Designing a minibinder for a DUF2249 protein

The target is a DUF2249 domain-containing protein from Gammaproteobacteria.

Target sequence: MCKEIILDVHEMQSPEPMEVVMKGLENLKQGEYLRMLHRMQPFPLYDILLDNGFRYKVTDGEYGFDIYMWFAKDKKTGELIKSLI

Starting binder: NELTEEEVFRFIEKIRKAGAKGTKKQRKVFKRFMKELKKLKEEGESFSEEAIERIAKVGKEVAEENPEDEELLDMIWLLFWQLRKLAQ

Predicted structure:
Amino acid sequence: MCKEIILDVHEMQSPEPMEVVMKGLENLKQGEYLRMLHRMQPFPLYDILLDNGFRYKVTDGEYGFDIYMWFAKDKKTGELIKSLI
Amino acid sequence: NELTEEEVFRFIEKIRKAGAKGTKKQRKVFKRFMKELKKLKEEGESFSEEAIERIAKVGKEVAEENPEDEELLDMIWLLFWQLRKLAQ
Repeated sequence: MCKEIILDVHEMQSPEPMEVVMKGLENLKQGEYLRMLHRMQPFPLYDILLDNGFRYKVTDGEYGFDIYMWFAKDKKTGELIKSLI
Repeated sequence: NELTEEEVFRFIEKIRKAGAKGTKKQRKVFKRFMKELKKLKEEGESFSEEAIERIAKVGKEVAEENPEDEELLDMIWLLFWQLRKLAQ
């Protein structure tokens, strides 16, 4: 079972959500994924995720958007996330 | 190839001049600049702490001039995150 780590940033002002998510990625382990609860899409983040060995998926969320993030090489987590969304 | 302080300043100014919103043009400038920083990292290049501090001052001024442009503020923060990795 993969572990979900929630980053609730919906009340934060930019750039605080970026600081929170980058710290979350630094601590991320295999078998875990981040779920960021955001008001807006963090478009500047996406290429950085891909370039640093992560994958992401964006869905509608309670406050606007939920952004799921996980290691690209963690296929098990990626398949789980795709099955949930 | 070494990214100079003036080149970083010009990128920040281009982002600022492209508008107060995360426009398609701003995103293209940001993407190109981040790609250039990635190449410098792969080549083992770094910036001095003094260069990082001067660039941070420019970024702070741009952020203060555009407090409502959240995408721009995210871009500036992510730029500094990338630059600090180059400085070790």

All structures and binding outcomes here are computed rather than measured, and they may be mistaken.

1. Q: With the starting binder as the reference, what does F30W/M34I in helix 2 do? A: The pair is predicted to be tolerated, and the reference stays. The binder's Phe30 rests on the target's Pro44 and Ile48, and its Met34 also meets Ile48. Neither replacement keeps a steady contact. Meanwhile the binder's Trp81 gains a hydrogen bond to target Glu26 and contact with Asn52, which may offset the loss.

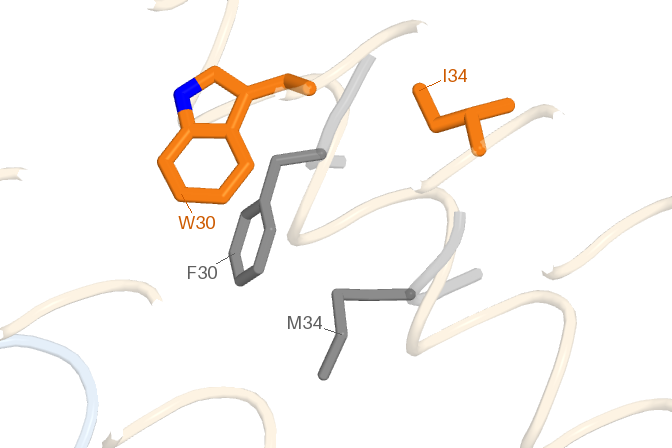
F30W/M34I with the old binder laid onto the new pose, old side chains gray and new ones orange; target residues, blue in close-ups, are too distant to appear here. Each close-up shows one of several predicted models, with close polar atoms joined by dashes; some don't hold up in repeat predictions, and the text doesn't count them.

2. Q: What if F30W is paired with a helix 4 swap, as F30W/L73Y? A: This design is less likely to bind, by the model. Trp30 only grazes the target's Pro44 and Ile48, while Tyr73 keeps the leucine's contact with target Ser14 and adds Pro15. Since F30W is tolerated in design 1, suspicion falls on the tyrosine, although its contacts do not show why.

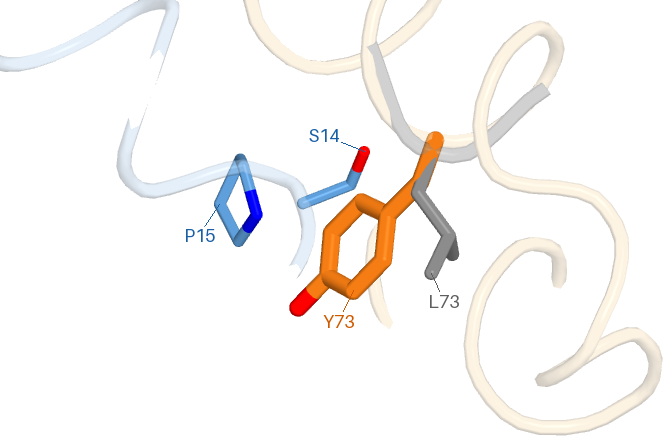
L73Y beside the target's Ser14 and Pro15.

3. Q: How does W77L, in helix 4, fare? A: It is predicted to be severely damaging. Leucine touches the same target residues as tryptophan: Pro15, Met18, Glu19 and Met22. Elsewhere some hydrogen bonds form, but the binder's Glu70 loses its backbone hydrogen bond to target Ser14, and helix 2 loses some packing. A small branched side chain probably covers this patch less well than a flat aromatic ring.

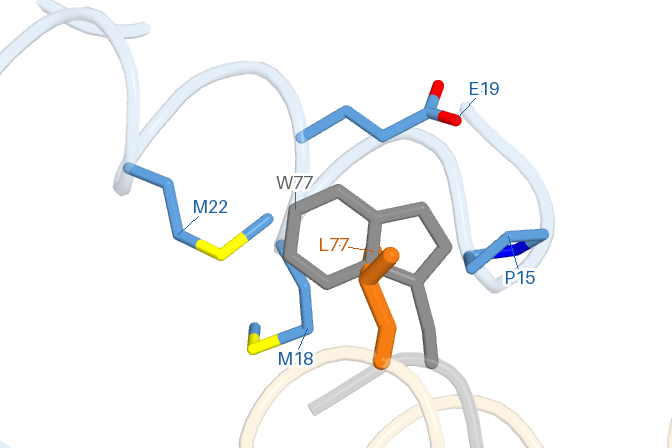
W77L among the target's Pro15, Met18, Glu19 and Met22.

4. Q: What comes of D74E/L78F, both in helix 4? A: By the model, binding becomes far less likely. In the reference, Asp74 hydrogen-bonds to the target's Ser14 and lies against Met18, while Leu78 nestles among target Met18, Met22, Pro44, Leu45 and Ile48. The new design cannot be placed reliably on the target. Both swaps add bulk where the fit may already be snug, and either could be responsible.

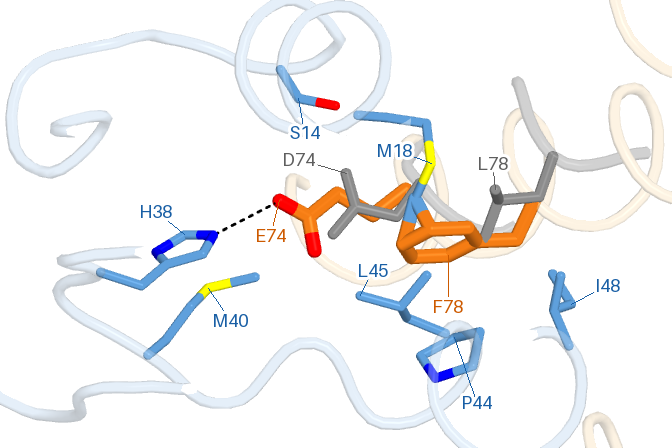
D74E/L78F with target residues including Ser14, Met18, Pro44, Leu45 and Ile48.

5. Q: What happens with K38M/E70D? A: The predicted chance of binding is about unchanged. Met38, in helix 2, gives up the lysine's salt bridge to target Asp51. In helix 4, the shorter Asp70 loses the salt bridge to target Arg39 and some hydrogen bonding to Ser14, but keeps its backbone bond to Ser14 and its packing against Ser14 and Met40. Neither salt bridge appears essential.

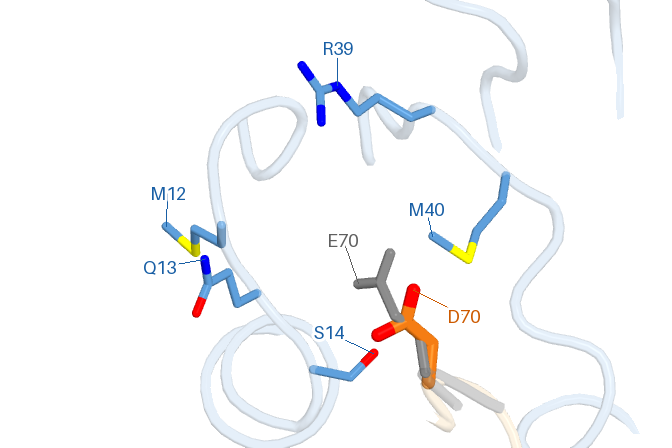
E70D near the target's Gln13, Ser14, Arg39 and Met40.

6. Q: And K38Y on its own? A: The swap is predicted to be tolerated, with no gain. Tyrosine, like methionine, lacks the positive charge that pairs with target Asp51, and it finds no lasting partner. Other helix 2 contacts fade, while the binder's Lys21 forms a salt bridge with target Asp47. This side of the interface seems able to trade one contact for another.

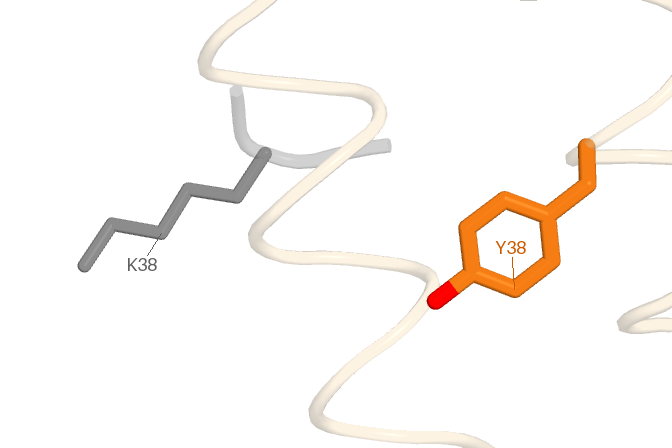
K38Y with the old binder laid onto the new pose and no target residue near enough to draw.

7. Q: Where does D74E/M75Y lead? A: To a design that is far less likely to bind, by the model. The reference has Asp74 bonded to target Ser14 and Met75 against target Pro44; with the swaps, no dependable bound arrangement emerges. D74E is shared with design 4, which suggests that the longer acid fits poorly, though neither design tests it alone.

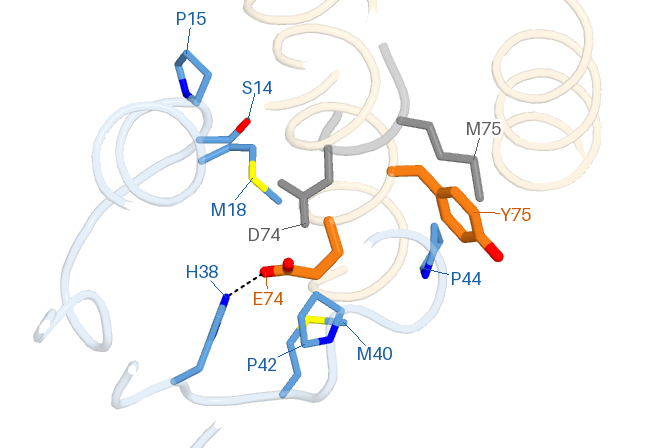
D74E/M75Y with target residues including Ser14, Met18 and Pro44.

8. Q: What is the effect of E70F/D74Y, which turns two acids into aromatics? A: The pair is predicted to be very damaging. Both of the binder's acids hydrogen-bond to target Ser14, and Glu70 also pairs with target Arg39. Large uncharged rings probably cannot reproduce that compact polar arrangement, but the resulting complex is too uncertain for its contacts to be read.

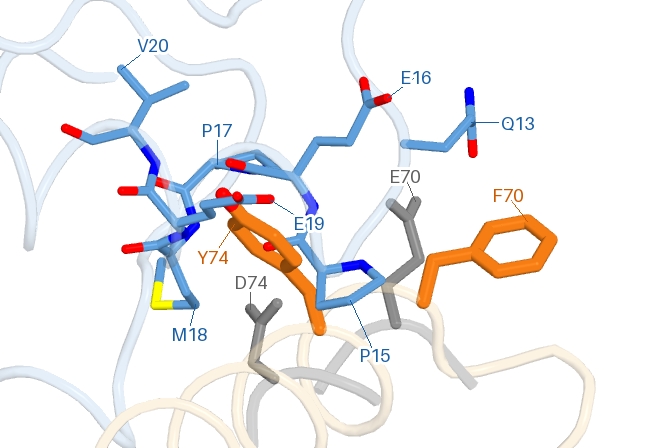
E70F/D74Y laid onto the earlier design's pose, with target residues including Gln13, Pro15, Met18 and Glu19.

9. Q: How about D74S/W77M, which makes both side chains smaller? A: This design is much less likely to bind, by the model, and has no trustworthy placement. It alters both the acid that bonds to target Ser14 and the ring that covers target Pro15, Met18, Glu19 and Met22. Losing that ring is already costly in design 3, so the serine's share of the harm is unknown.

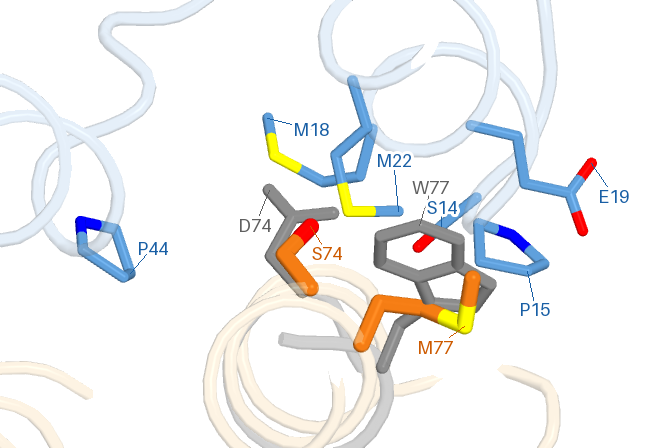
D74S/W77M with the target's Ser14, Pro15, Met18, Glu19, Met22 and Pro44.

10. Q: What does L73F do by itself? A: It is predicted to be damaging, so the starting binder remains the reference. Phenylalanine meets target Ser14 just as leucine does, yet helix 2 loses packing against the target's Phe43, Pro44 and Asp47. Taken with design 2, this suggests that a ring at binder position 73 disturbs how the whole binder sits.

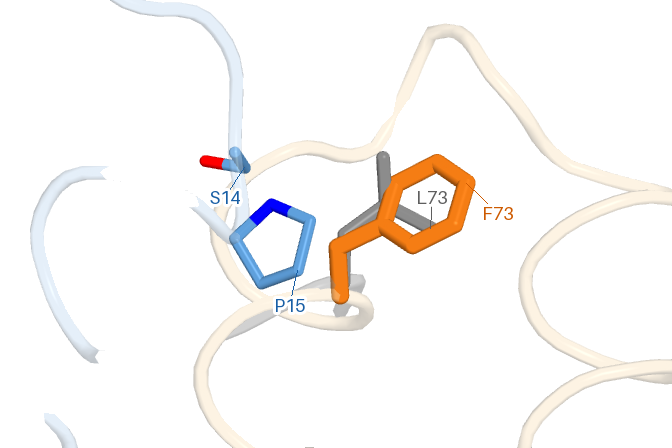
L73F next to the target's Ser14 and Pro15.

11. Q: What follows from W77Y/F80V in helix 4? A: The pair is predicted to be advantageous, and this design becomes the reference. Tyr77 keeps an aromatic face on the target's Pro15, Met18 and Glu19, though not Met22. Binder position 80 has no steady target contact before or after. Helix 2 loses some packing, but the binder's Lys14 reaches target Asp47 and forms a salt bridge with Asp51, and its Leu73 adds target Pro15. The binder may be settling differently, and neither swap can take sole credit.

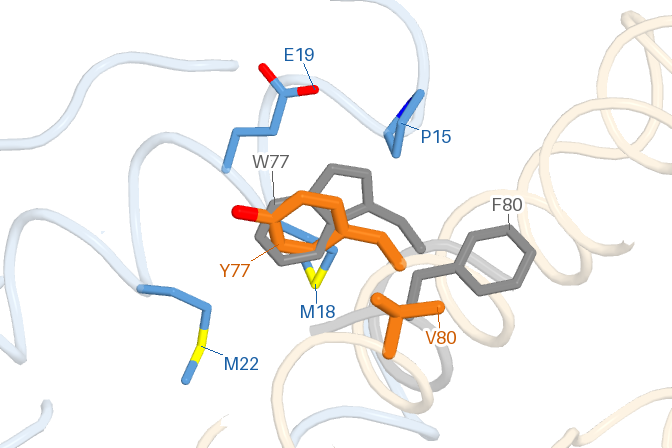
W77Y/F80V with the target's Pro15, Met18, Glu19 and Met22.

12. Q: With W77Y/F80V carried forward, how does L73F/M75P do? A: Binding is far less likely, by the model, and no reliable complex results. In the reference, Leu73 touches target Ser14 and Pro15, and Met75 touches target Pro44. L73F is already unfavorable alone, and proline, which lacks the backbone hydrogen that a helix uses for bonding, may compound the harm by distorting helix 4.

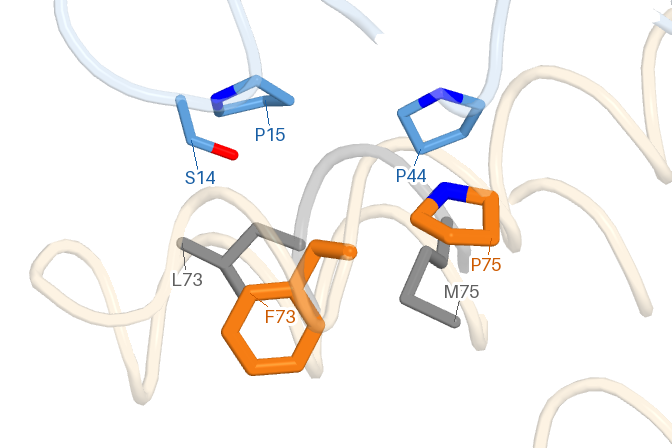
L73F/M75P near the target's Ser14, Pro15 and Pro44.

13. Q: What does the model make of I15V/E70P? A: It predicts the pair to be damaging. In helix 1, Ile15 reaches target Ile48, but the shorter valine does not hold that contact. Pro70 merely brushes target Ser14, losing the glutamate's backbone hydrogen bond there and its contacts with target Arg39 and Met40. The tolerated Asp70 keeps the backbone bond, so its loss may matter, although Val15 could contribute too.

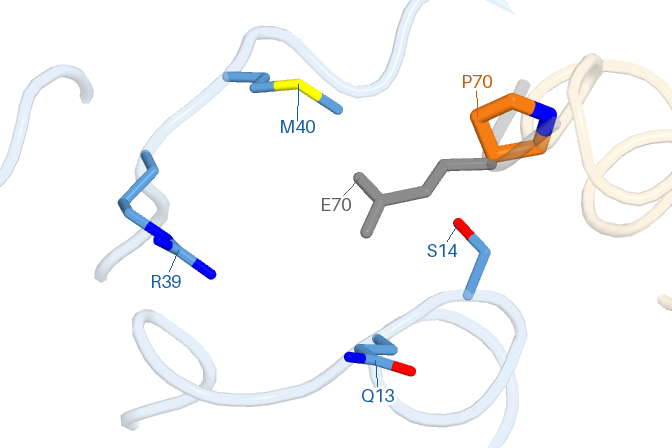
E70P with the target's Gln13, Ser14, Arg39 and Met40.

14. Q: What about E71W/L73Y, in helix 4? A: The design is less likely to bind, by the model. Trp71 lies against target Pro44 as the glutamate does, and Tyr73 meets target Ser14 and Pro15 as the leucine does. These contacts do not explain the decline, but it again accompanies an aromatic residue at binder position 73.

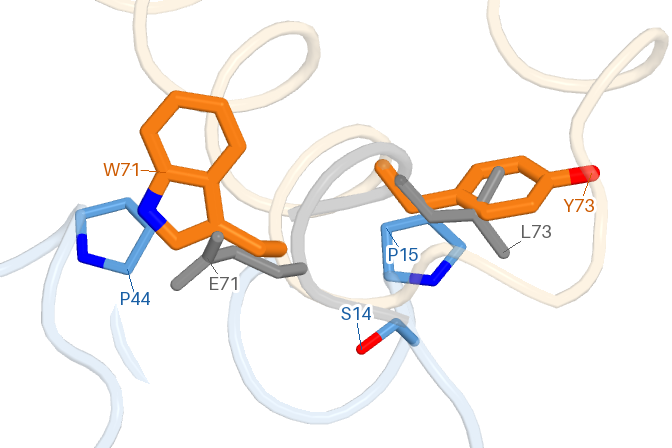
E71W/L73Y beside the target's Ser14, Pro15 and Pro44.

15. Q: What does E7D, in helix 1, bring? A: By the model, the design is more likely to bind, and it becomes the reference. The swap keeps the negative charge and shortens the side chain by one carbon. Neither acid is in steady contact with the target, and no contacts change elsewhere, so the interface offers no explanation.

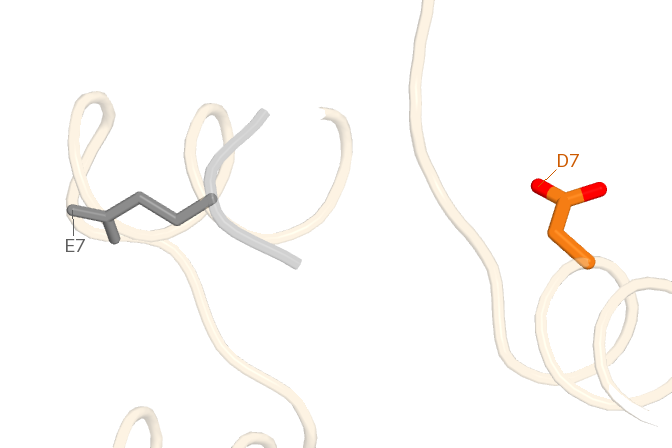
E7D with the old binder laid onto the new pose and no target residue within drawing range.

16. Q: With E7D also in place, how does F30W/E71P turn out? A: The pair is predicted to be tolerated and is not carried forward. Trp30 gives up the phenylalanine's contact with target Pro44, while Pro71, like the glutamate in this reference, only skims the target. Helix 1 gains contacts as helix 4 loses some, including Glu70's backbone bond to target Ser14, so that bond is not indispensable. Proline may be easier to accommodate here than at binder position 75, farther into the helix.

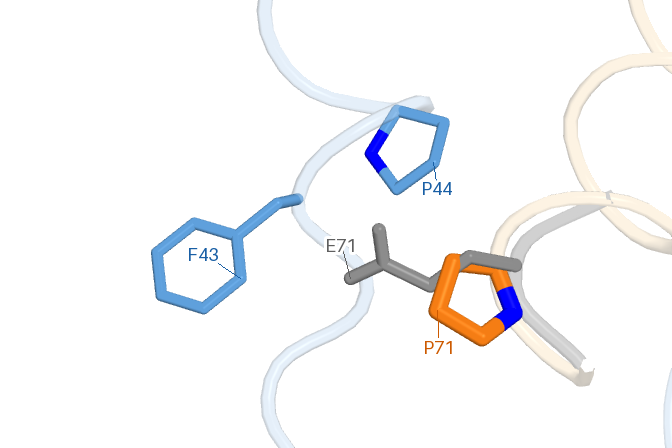
E71P near the target's Phe43 and Pro44.

17. Q: What results from A63S/L83I, in helices 3 and 4? A: The swaps are predicted to be advantageous, and both join the reference. One adds a hydroxyl and the other moves a side-chain branch, but neither position steadily touches the target before or after. The binder's Lys31 gains a salt bridge with target Asp47, while its Glu70 loses contact with target Met40. Any benefit is presumably indirect and cannot be assigned to either swap.

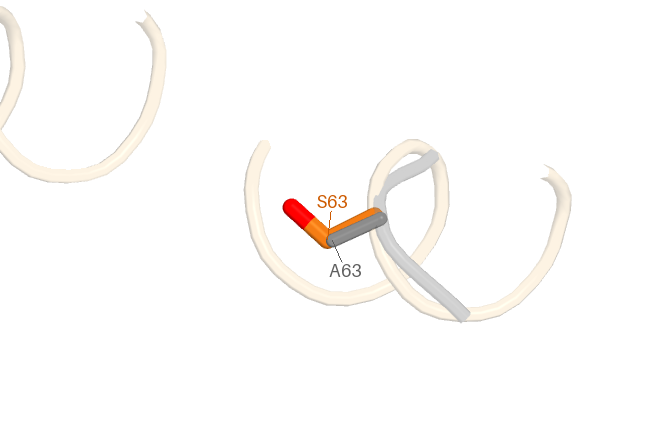
A63S, with no target residue close enough to show.

The best design overall carries E7D/A63S/W77Y/F80V/L83I. By the model, it is far more likely to bind than the starting binder, and its interface is predicted with confidence.

Final binder: NELTEEDVFRFIEKIRKAGAKGTKKQRKVFKRFMKELKKLKEEGESFSEEAIERIAKVGKEVSEENPEDEELLDMIYLLVWQIRKLAQ

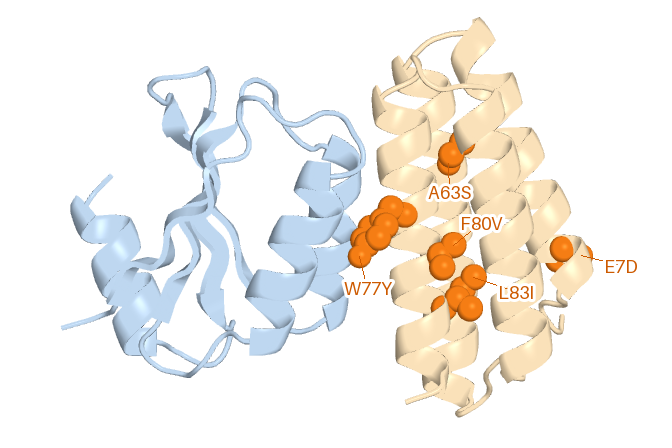
The whole final complex, with the target pale blue, the binder pale orange and side chains that differ from the start as orange spheres.

What does this target want from a binder? The predictions favor an interface carried by helix 4, with Leu78 in the hydrophobic patch formed by target Met18, Met22, Pro44, Leu45 and Ile48. Beside it, the binder's Met75 meets target Pro44, and its Trp81 covers target Met22 and Ile48 while hydrogen-bonding to Glu26. They favor an aromatic ring at binder position 77, tyrosine in the best design, along with leucine at 73, aspartate at 74 and an acid at 70, these last three gathered around target Ser14.

Helix 2 is more forgiving at binder positions 30, 34 and 38, and swaps away from the interface can help for reasons the contacts leave unclear. The predictions argue against leucine at binder position 77 and aromatic rings at 73. With less certainty, because these swaps come only in pairs, they also argue against replacing Asp74, enlarging Leu78 or putting proline at 70 or 75.